Side-chain substitutions in a minibinder against a Sporomusaceae zinc-ribbon protein

The target is a zinc-ribbon domain-containing protein from Sporomusaceae, possibly a single domain of it.

Target sequence: MFCSFCGVRLAPEAKFCHQCGAAVQAPPAAGADYRHCRVTLVQVGEKWSLFGKEIFEFRAVQDDGVIVAASDKITLTGFEYEGPSEKNKKHQAALDRLTTKLYESGWQKTKDKPGKWYELVFQQPVS

Starting minibinder: SQMERNIETVKRELRALTFRQAKEVRGINRAQVQKLREKARKAGRPSPKLLKWLPAFEIRLRVAQEVIAEMKRQGRNN

Predicted structure:
């Protein structure tokens, strides 16, 4: 379970966030409308060098194509050609900073299982 | 062409290395080519990323071999 305000991981039974003090948010009322955004990986550059690298950023994109936020640039080498790795601290830090921006803007992480570890889904009440 | 500029960038960086370092880069590129060829052979439909990176490393291996040969001709083989 994660805090909807700061994104810190919480105990399943927590009533309050130990980091920011916010009350753990109750499930939304039935029938509430939400907008969604999804984290995608977008290539923004490439540089040939001894081993080469591709330059990417994570983008949180709404269903209508609007970009809500983007991460710092990350690099992938040809030894990492399959995509960002959870074990790469720079890749994780870029995603973490993006998700923090989303939490600060009122987005909540959903329970949807991503295809890739970084393809997170967020929702926000319309009103 | 952009490919010609890319290859020249790799050559320039290799030429700035010592002979020992250039041989190490060749070894690394050779190992990656072998790994990616094996992945491509096992895959029924290789991924787009594999199809991009395999030729890119094959080019790098060939360029490293070429620069090492240049270094030998120039007496830079230590």

All structures and binding outcomes here were predicted by computation, and none was measured.

The first variant carried Asn6Arg in the binder's first helix, and it was predicted to bind worse than the starting design. Asn6 had rested against target Trp48. Arginine kept that contact and added a salt bridge to target Glu46, but binder Arg60 lost its hydrogen bond to the backbone of target Leu50. An exposed salt bridge may have been poor compensation for that loss.

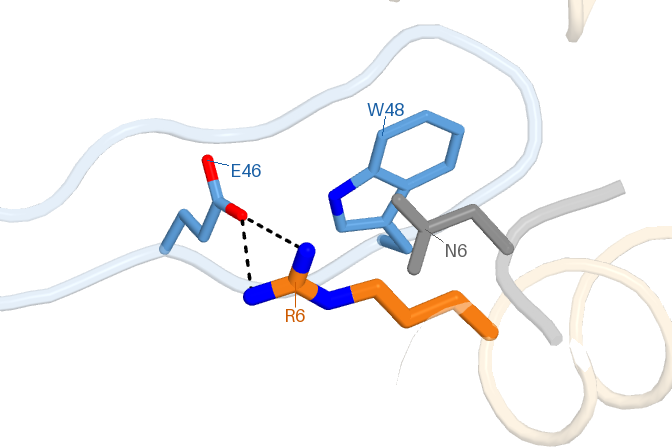
Asn6Arg beside target Glu46 and Trp48, with the old side chain in gray, the new one in orange and target residues in blue. Dashes in these pictures mark polar contacts in a single prediction; the text follows the consensus of the predictions, so the two can differ.

Next to the starting design, the Thr9Leu variant, also altered in the first helix, was predicted to bind far worse. Thr9 had only grazed target Trp48, and leucine found no stable partner. Binder Glu13 also lost contact with target Ser49, and Arg60 its hydrogen bond to the target Leu50 backbone. The larger side chain may have unsettled the fit around this target loop.

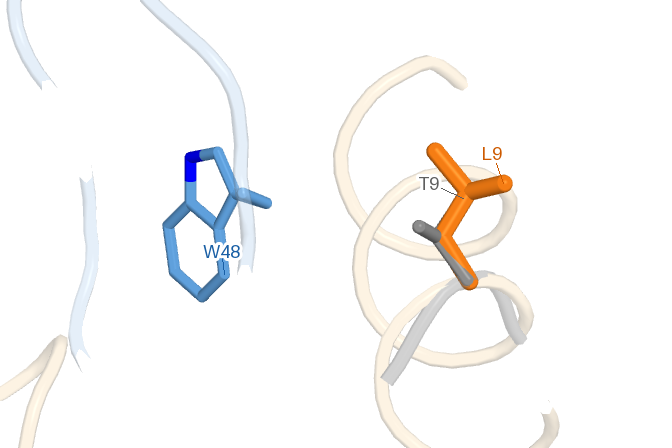
Position 9 with Thr9Leu, shown with target Trp48.

For Phe57Ile, in the third helix, predicted binding was greatly diminished. Phe57 had lain against target Gly78 and Phe79, whereas the variant could not be placed reliably on the target. Glycine leaves its backbone exposed for a flat ring to cover, a job that branched isoleucine probably did poorly.

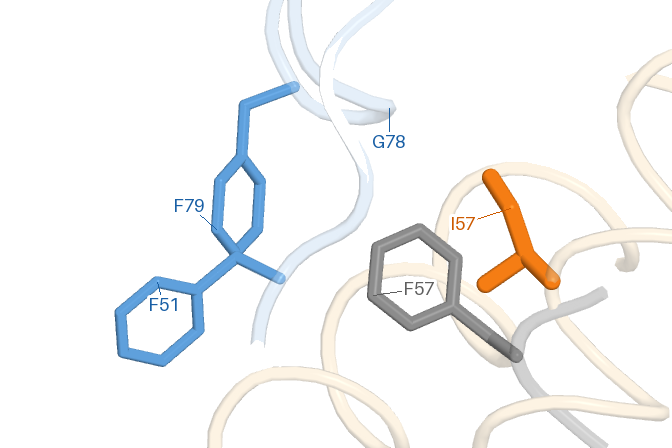
Phe57Ile near target Phe51, Gly78 and Phe79.

With Lys52Asn, in the same helix, modelled binding deteriorated sharply. Lys52 had formed salt bridges with Glu46 and Glu54 on the target's strands, and its replacement left the binding position uncertain. Short, neutral asparagine presumably lacked both the reach and the charge to serve this acidic pair.

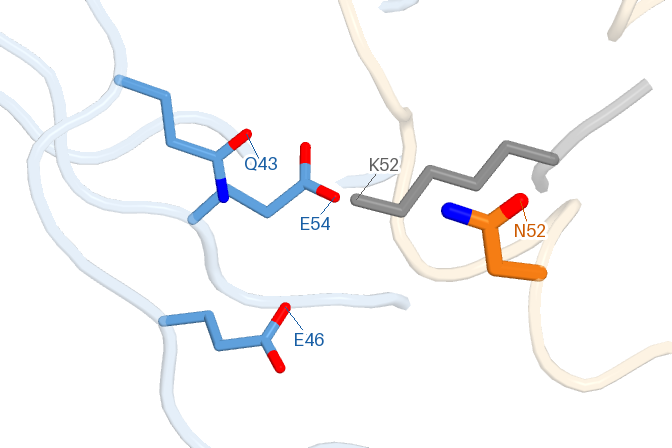
Lys52Asn with target Gln43, Glu46 and Glu54.

Leu14Glu, in the first helix, was expected to decrease binding relative to the starting design. Leucine and glutamate both touched target Leu50, so the contacts alone did not explain the difference. A likely cost was placing a carboxylate, which prefers water, against a hydrophobic side chain.

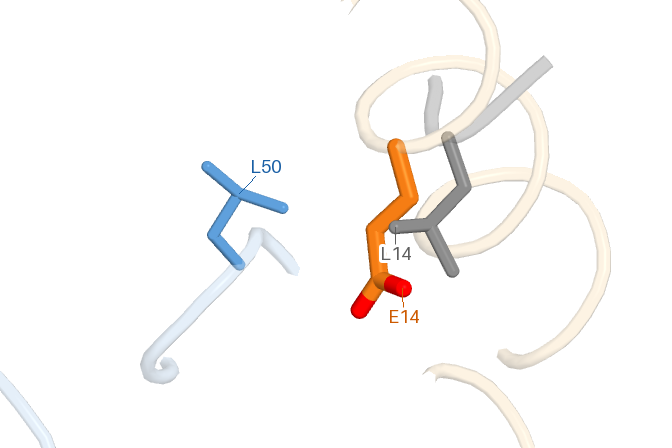
Leu14Glu next to target Leu50.

With Asn29Tyr introduced in the second helix, predicted affinity rose. Asn29 had touched only target Phe51. Tyrosine packed against both Leu50 and Phe51 of the target and hydrogen-bonded to the Leu50 backbone, although binder Arg60 gave up its contact with Phe51. A ring bearing a hydroxyl seemed well matched to a loop that offers both hydrophobic side chains and accessible backbone. This variant became the best design so far, and Tyr29 was carried forward.

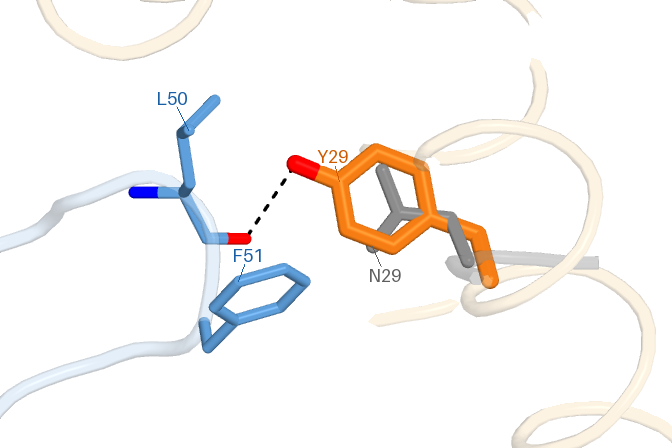
Asn29Tyr alongside target Leu50 and Phe51.

With Leu50Tyr in its third helix, the binder was expected to bind worse than the best design so far. Its own Leu50 had barely reached target Tyr81, while tyrosine packed against it. Binder Lys35 and Lys39 also came against Tyr81, and Lys52 gained packing with target Glu54. These gains did not explain the decline, though they showed that a busier interface need not be predicted to bind more tightly.

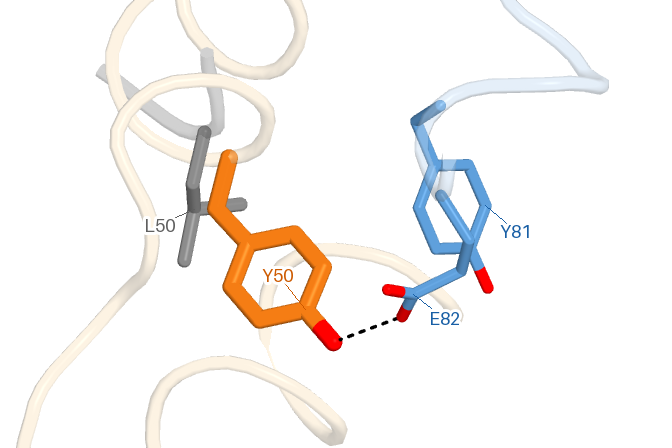
The binder's Leu50Tyr substitution with target Tyr81 and Glu82.

Compared with the best design so far, the Leu14Gly variant was predicted to bind far worse, and no dependable arrangement of the complex emerged. Glycine removed the side chain that had met target Leu50, and it also tends to destabilize helices. Together with the glutamate result, this suggested that position 14 needed hydrophobic bulk.

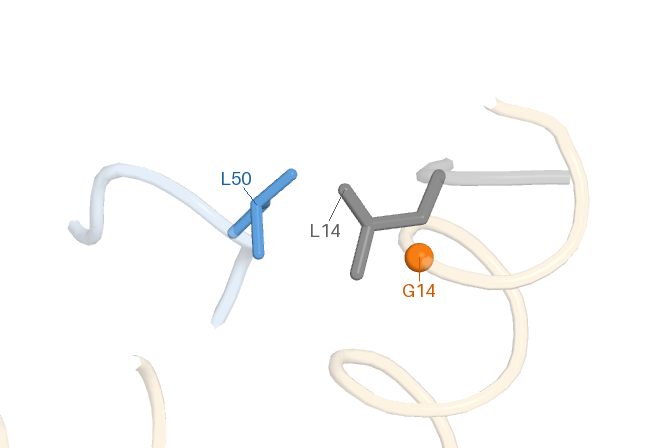
Leu14Gly in relation to target Leu50.

For Val10Phe, in the first helix, computed binding was also greatly diminished. Val10 had packed against target Trp48 in the best design so far, but the phenylalanine variant could not be positioned with confidence. The ring may have been too large for the space beside the tryptophan.

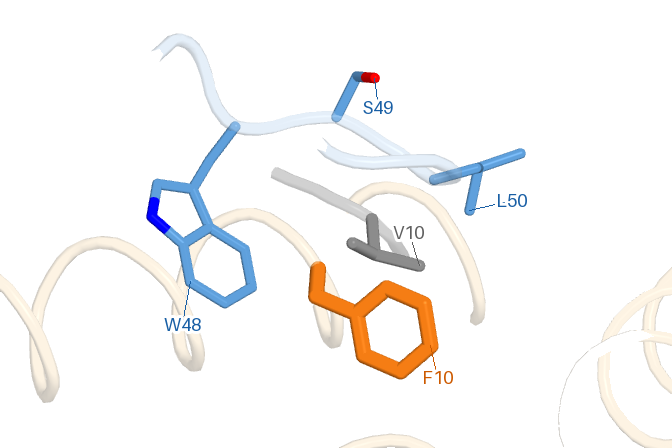
Val10Phe by target Trp48, Ser49 and Leu50.

With Gln32Leu, in the second helix, predicted binding deteriorated. Gln32 had packed on target Phe79 and hydrogen-bonded to the backbone of target Gly78. Leucine kept the packing, but its side chain cannot form hydrogen bonds. Elsewhere, binder Phe57 traded target Phe79 for Phe51, and binder Lys39 reached target Tyr81. Losing the bond to Gly78 was the likeliest cost, since a covered backbone group benefits from a polar partner.

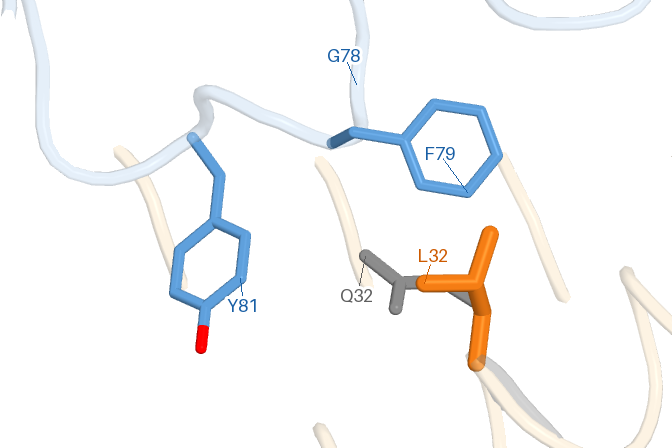
Gln32Leu with target Gly78, Phe79 and Tyr81.

After the substitution Leu50Val in the binder's third helix, binding was expected to stay about level with the best design so far. Like leucine, valine only brushed target Tyr81, while binder Lys39 gained a contact with that ring. The position appeared to tolerate a smaller aliphatic residue better than a large aromatic one. Leucine was retained.

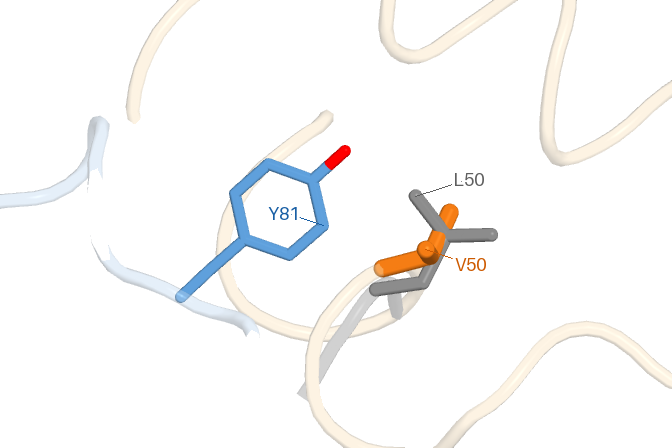
The binder's Leu50Val substitution beside target Tyr81.

With Lys49Arg introduced in the third helix, predicted affinity rose. Lys49 had formed a salt bridge with target Glu54. Arginine preserved it, hydrogen-bonded to the backbone of target Glu80 and Tyr81, and packed against target Tyr81 and Gly83. Binder Lys39 also met Tyr81, while Phe57 lost contact with target Phe79. The broad guanidinium group, rich in hydrogen-bond donors, probably let one side chain engage the acidic strand and the neighboring loop together. This variant, with Tyr29 and Arg49, became the best design so far and was carried forward.

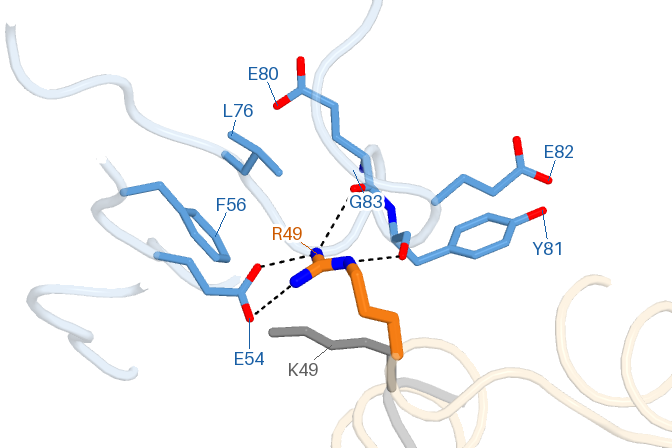
Lys49Arg among target Glu54, Glu80, Tyr81 and Gly83.

When Phe57Ile was tried in this new background, the binder was predicted to bind far worse. Phe57 had covered target Gly78, whereas isoleucine merely skimmed target Phe79. Binder Gln32 lost its hydrogen bond to the Gly78 backbone, and Arg49 its contact with target Gly83. The ring therefore seemed to support neighboring interactions as well as making its own.

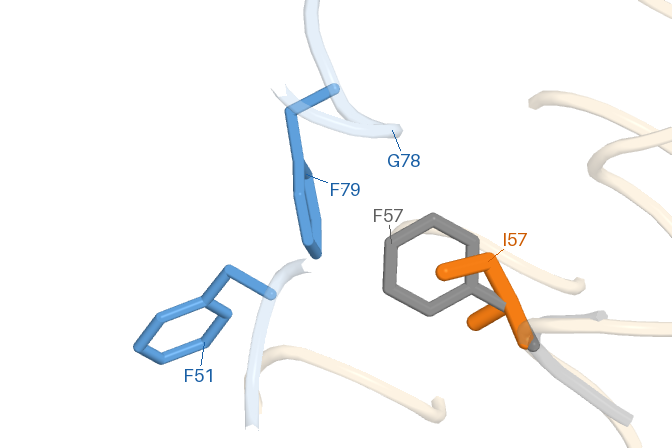
Phe57Ile in the design with Tyr29 and Arg49, near target Phe51, Gly78 and Phe79.

Next to the best design so far, the Asn6Met variant was predicted to bind worse. Methionine touched target Trp48 as asparagine had, but the first helix met that ring differently: Gln2, Arg5 and Thr9 gained contact, while Met3 and Val10 lost it. Binder Arg49 also slipped off target Gly83. Like arginine at this position, methionine may have been too long to leave the surrounding fit undisturbed.

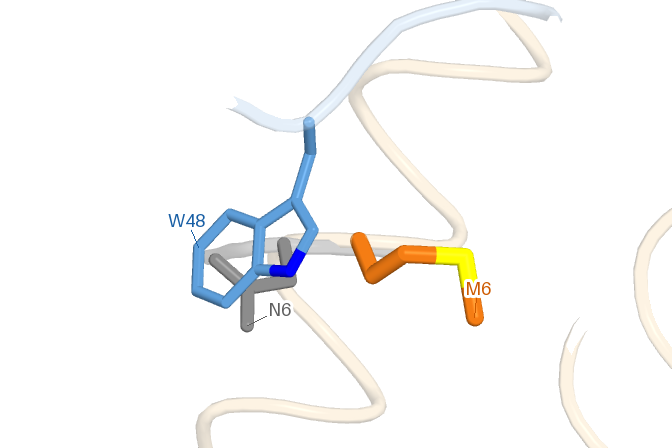
Asn6Met against target Trp48.

For Trp53Thr, in the third helix, modelled binding was greatly diminished. The tryptophan had spanned target Gly52, Glu54, Gly78 and Tyr81, and threonine reached only Gly78 and Tyr81. Binder Arg49 left target Gly83, packing instead on target Phe56 and Leu76 and hydrogen-bonding to the target Thr77 backbone. That rearrangement apparently could not replace a broad indole ring lying across both target loops.

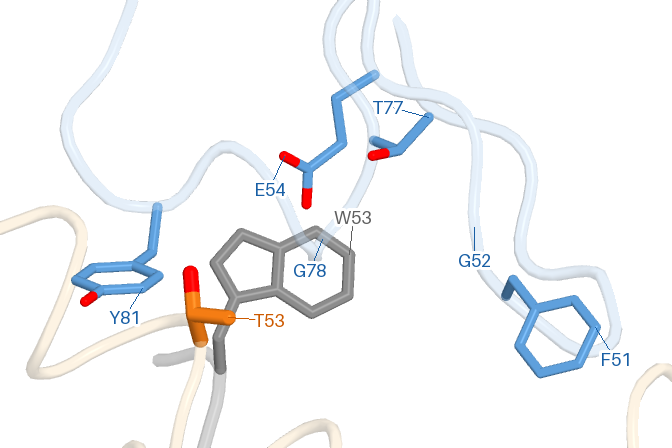
Trp53Thr with target Gly52, Glu54, Gly78 and Tyr81.

With Phe57Asn, predicted binding deteriorated sharply against the best design so far. Where phenylalanine had rested on target Gly78, asparagine made no lasting contact. Binder Lys39 gained a hydrogen bond to target Tyr81, but Arg49 lost target Gly83 and Ile59 lost target Trp48. Neither a small polar residue nor a branched hydrophobic one had stood in for phenylalanine, suggesting that the ring's size and shape mattered.

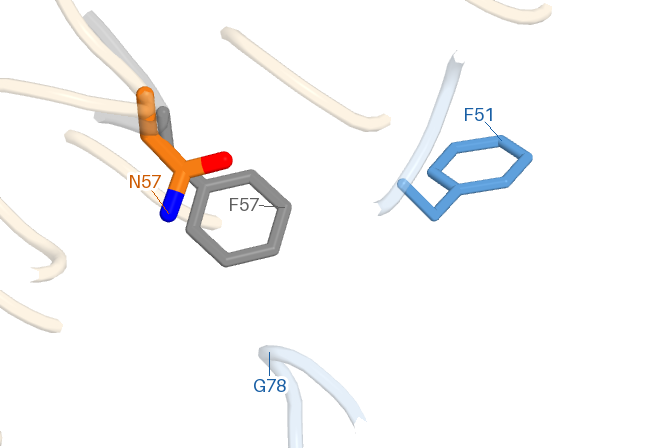
Phe57Asn near target Phe51 and Gly78.

The best design overall combined Asn29Tyr and Lys49Arg. Its interface was modelled with confidence, and it was predicted to bind far better than the starting design.

Final sequence: SQMERNIETVKRELRALTFRQAKEVRGIYRAQVQKLREKARKAGRPSPRLLKWLPAFEIRLRVAQEVIAEMKRQGRNN

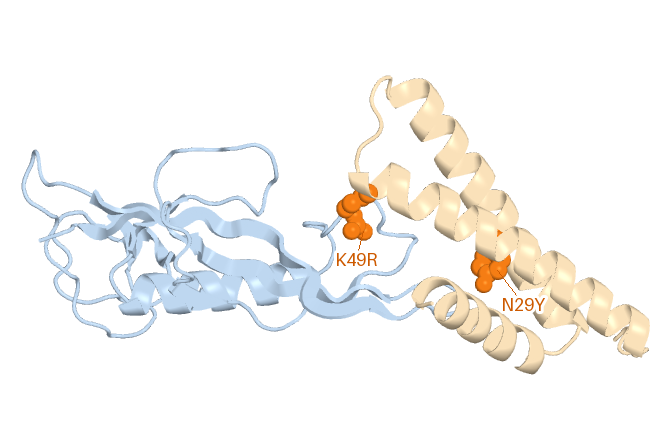
The whole final complex, with the target in pale blue, the binder in pale orange and the substituted side chains Tyr29 and Arg49 as orange spheres.

The predictions favored a binder that gripped two target loops, Trp48 to Gly52 and Thr77 to Gly83, along with the acidic residues beside them. On the first loop, they favored compact side chains at binder positions 6 and 10 against target Trp48, hydrophobic leucine at 14 against target Leu50, and tyrosine at 29 to combine packing with a backbone hydrogen bond. Binder Glu13 and Arg60 also bonded to this loop's backbone, though neither was substituted.

Around the second loop, the predictions favored broad aromatic rings at binder positions 53 and 57 over target Gly78, and glutamine at 32 to bond with its backbone. Target Glu46 and Glu54 were best served by long, positively charged side chains: lysine at binder position 52 and arginine at 49, where it also reached the loop backbone. Binder position 50 accepted leucine or valine.

The changes to avoid, by these predictions, were larger side chains at binder positions 6, 9, 10 and 50, an acidic residue or glycine at 14, and loss of the hydrogen bond at 32, the charge at 52 or the rings at 53 and 57. Added contacts alone were an unreliable guide. Both substitutions that improved predicted binding kept the residue's existing contact and added hydrogen bonding to the target's backbone.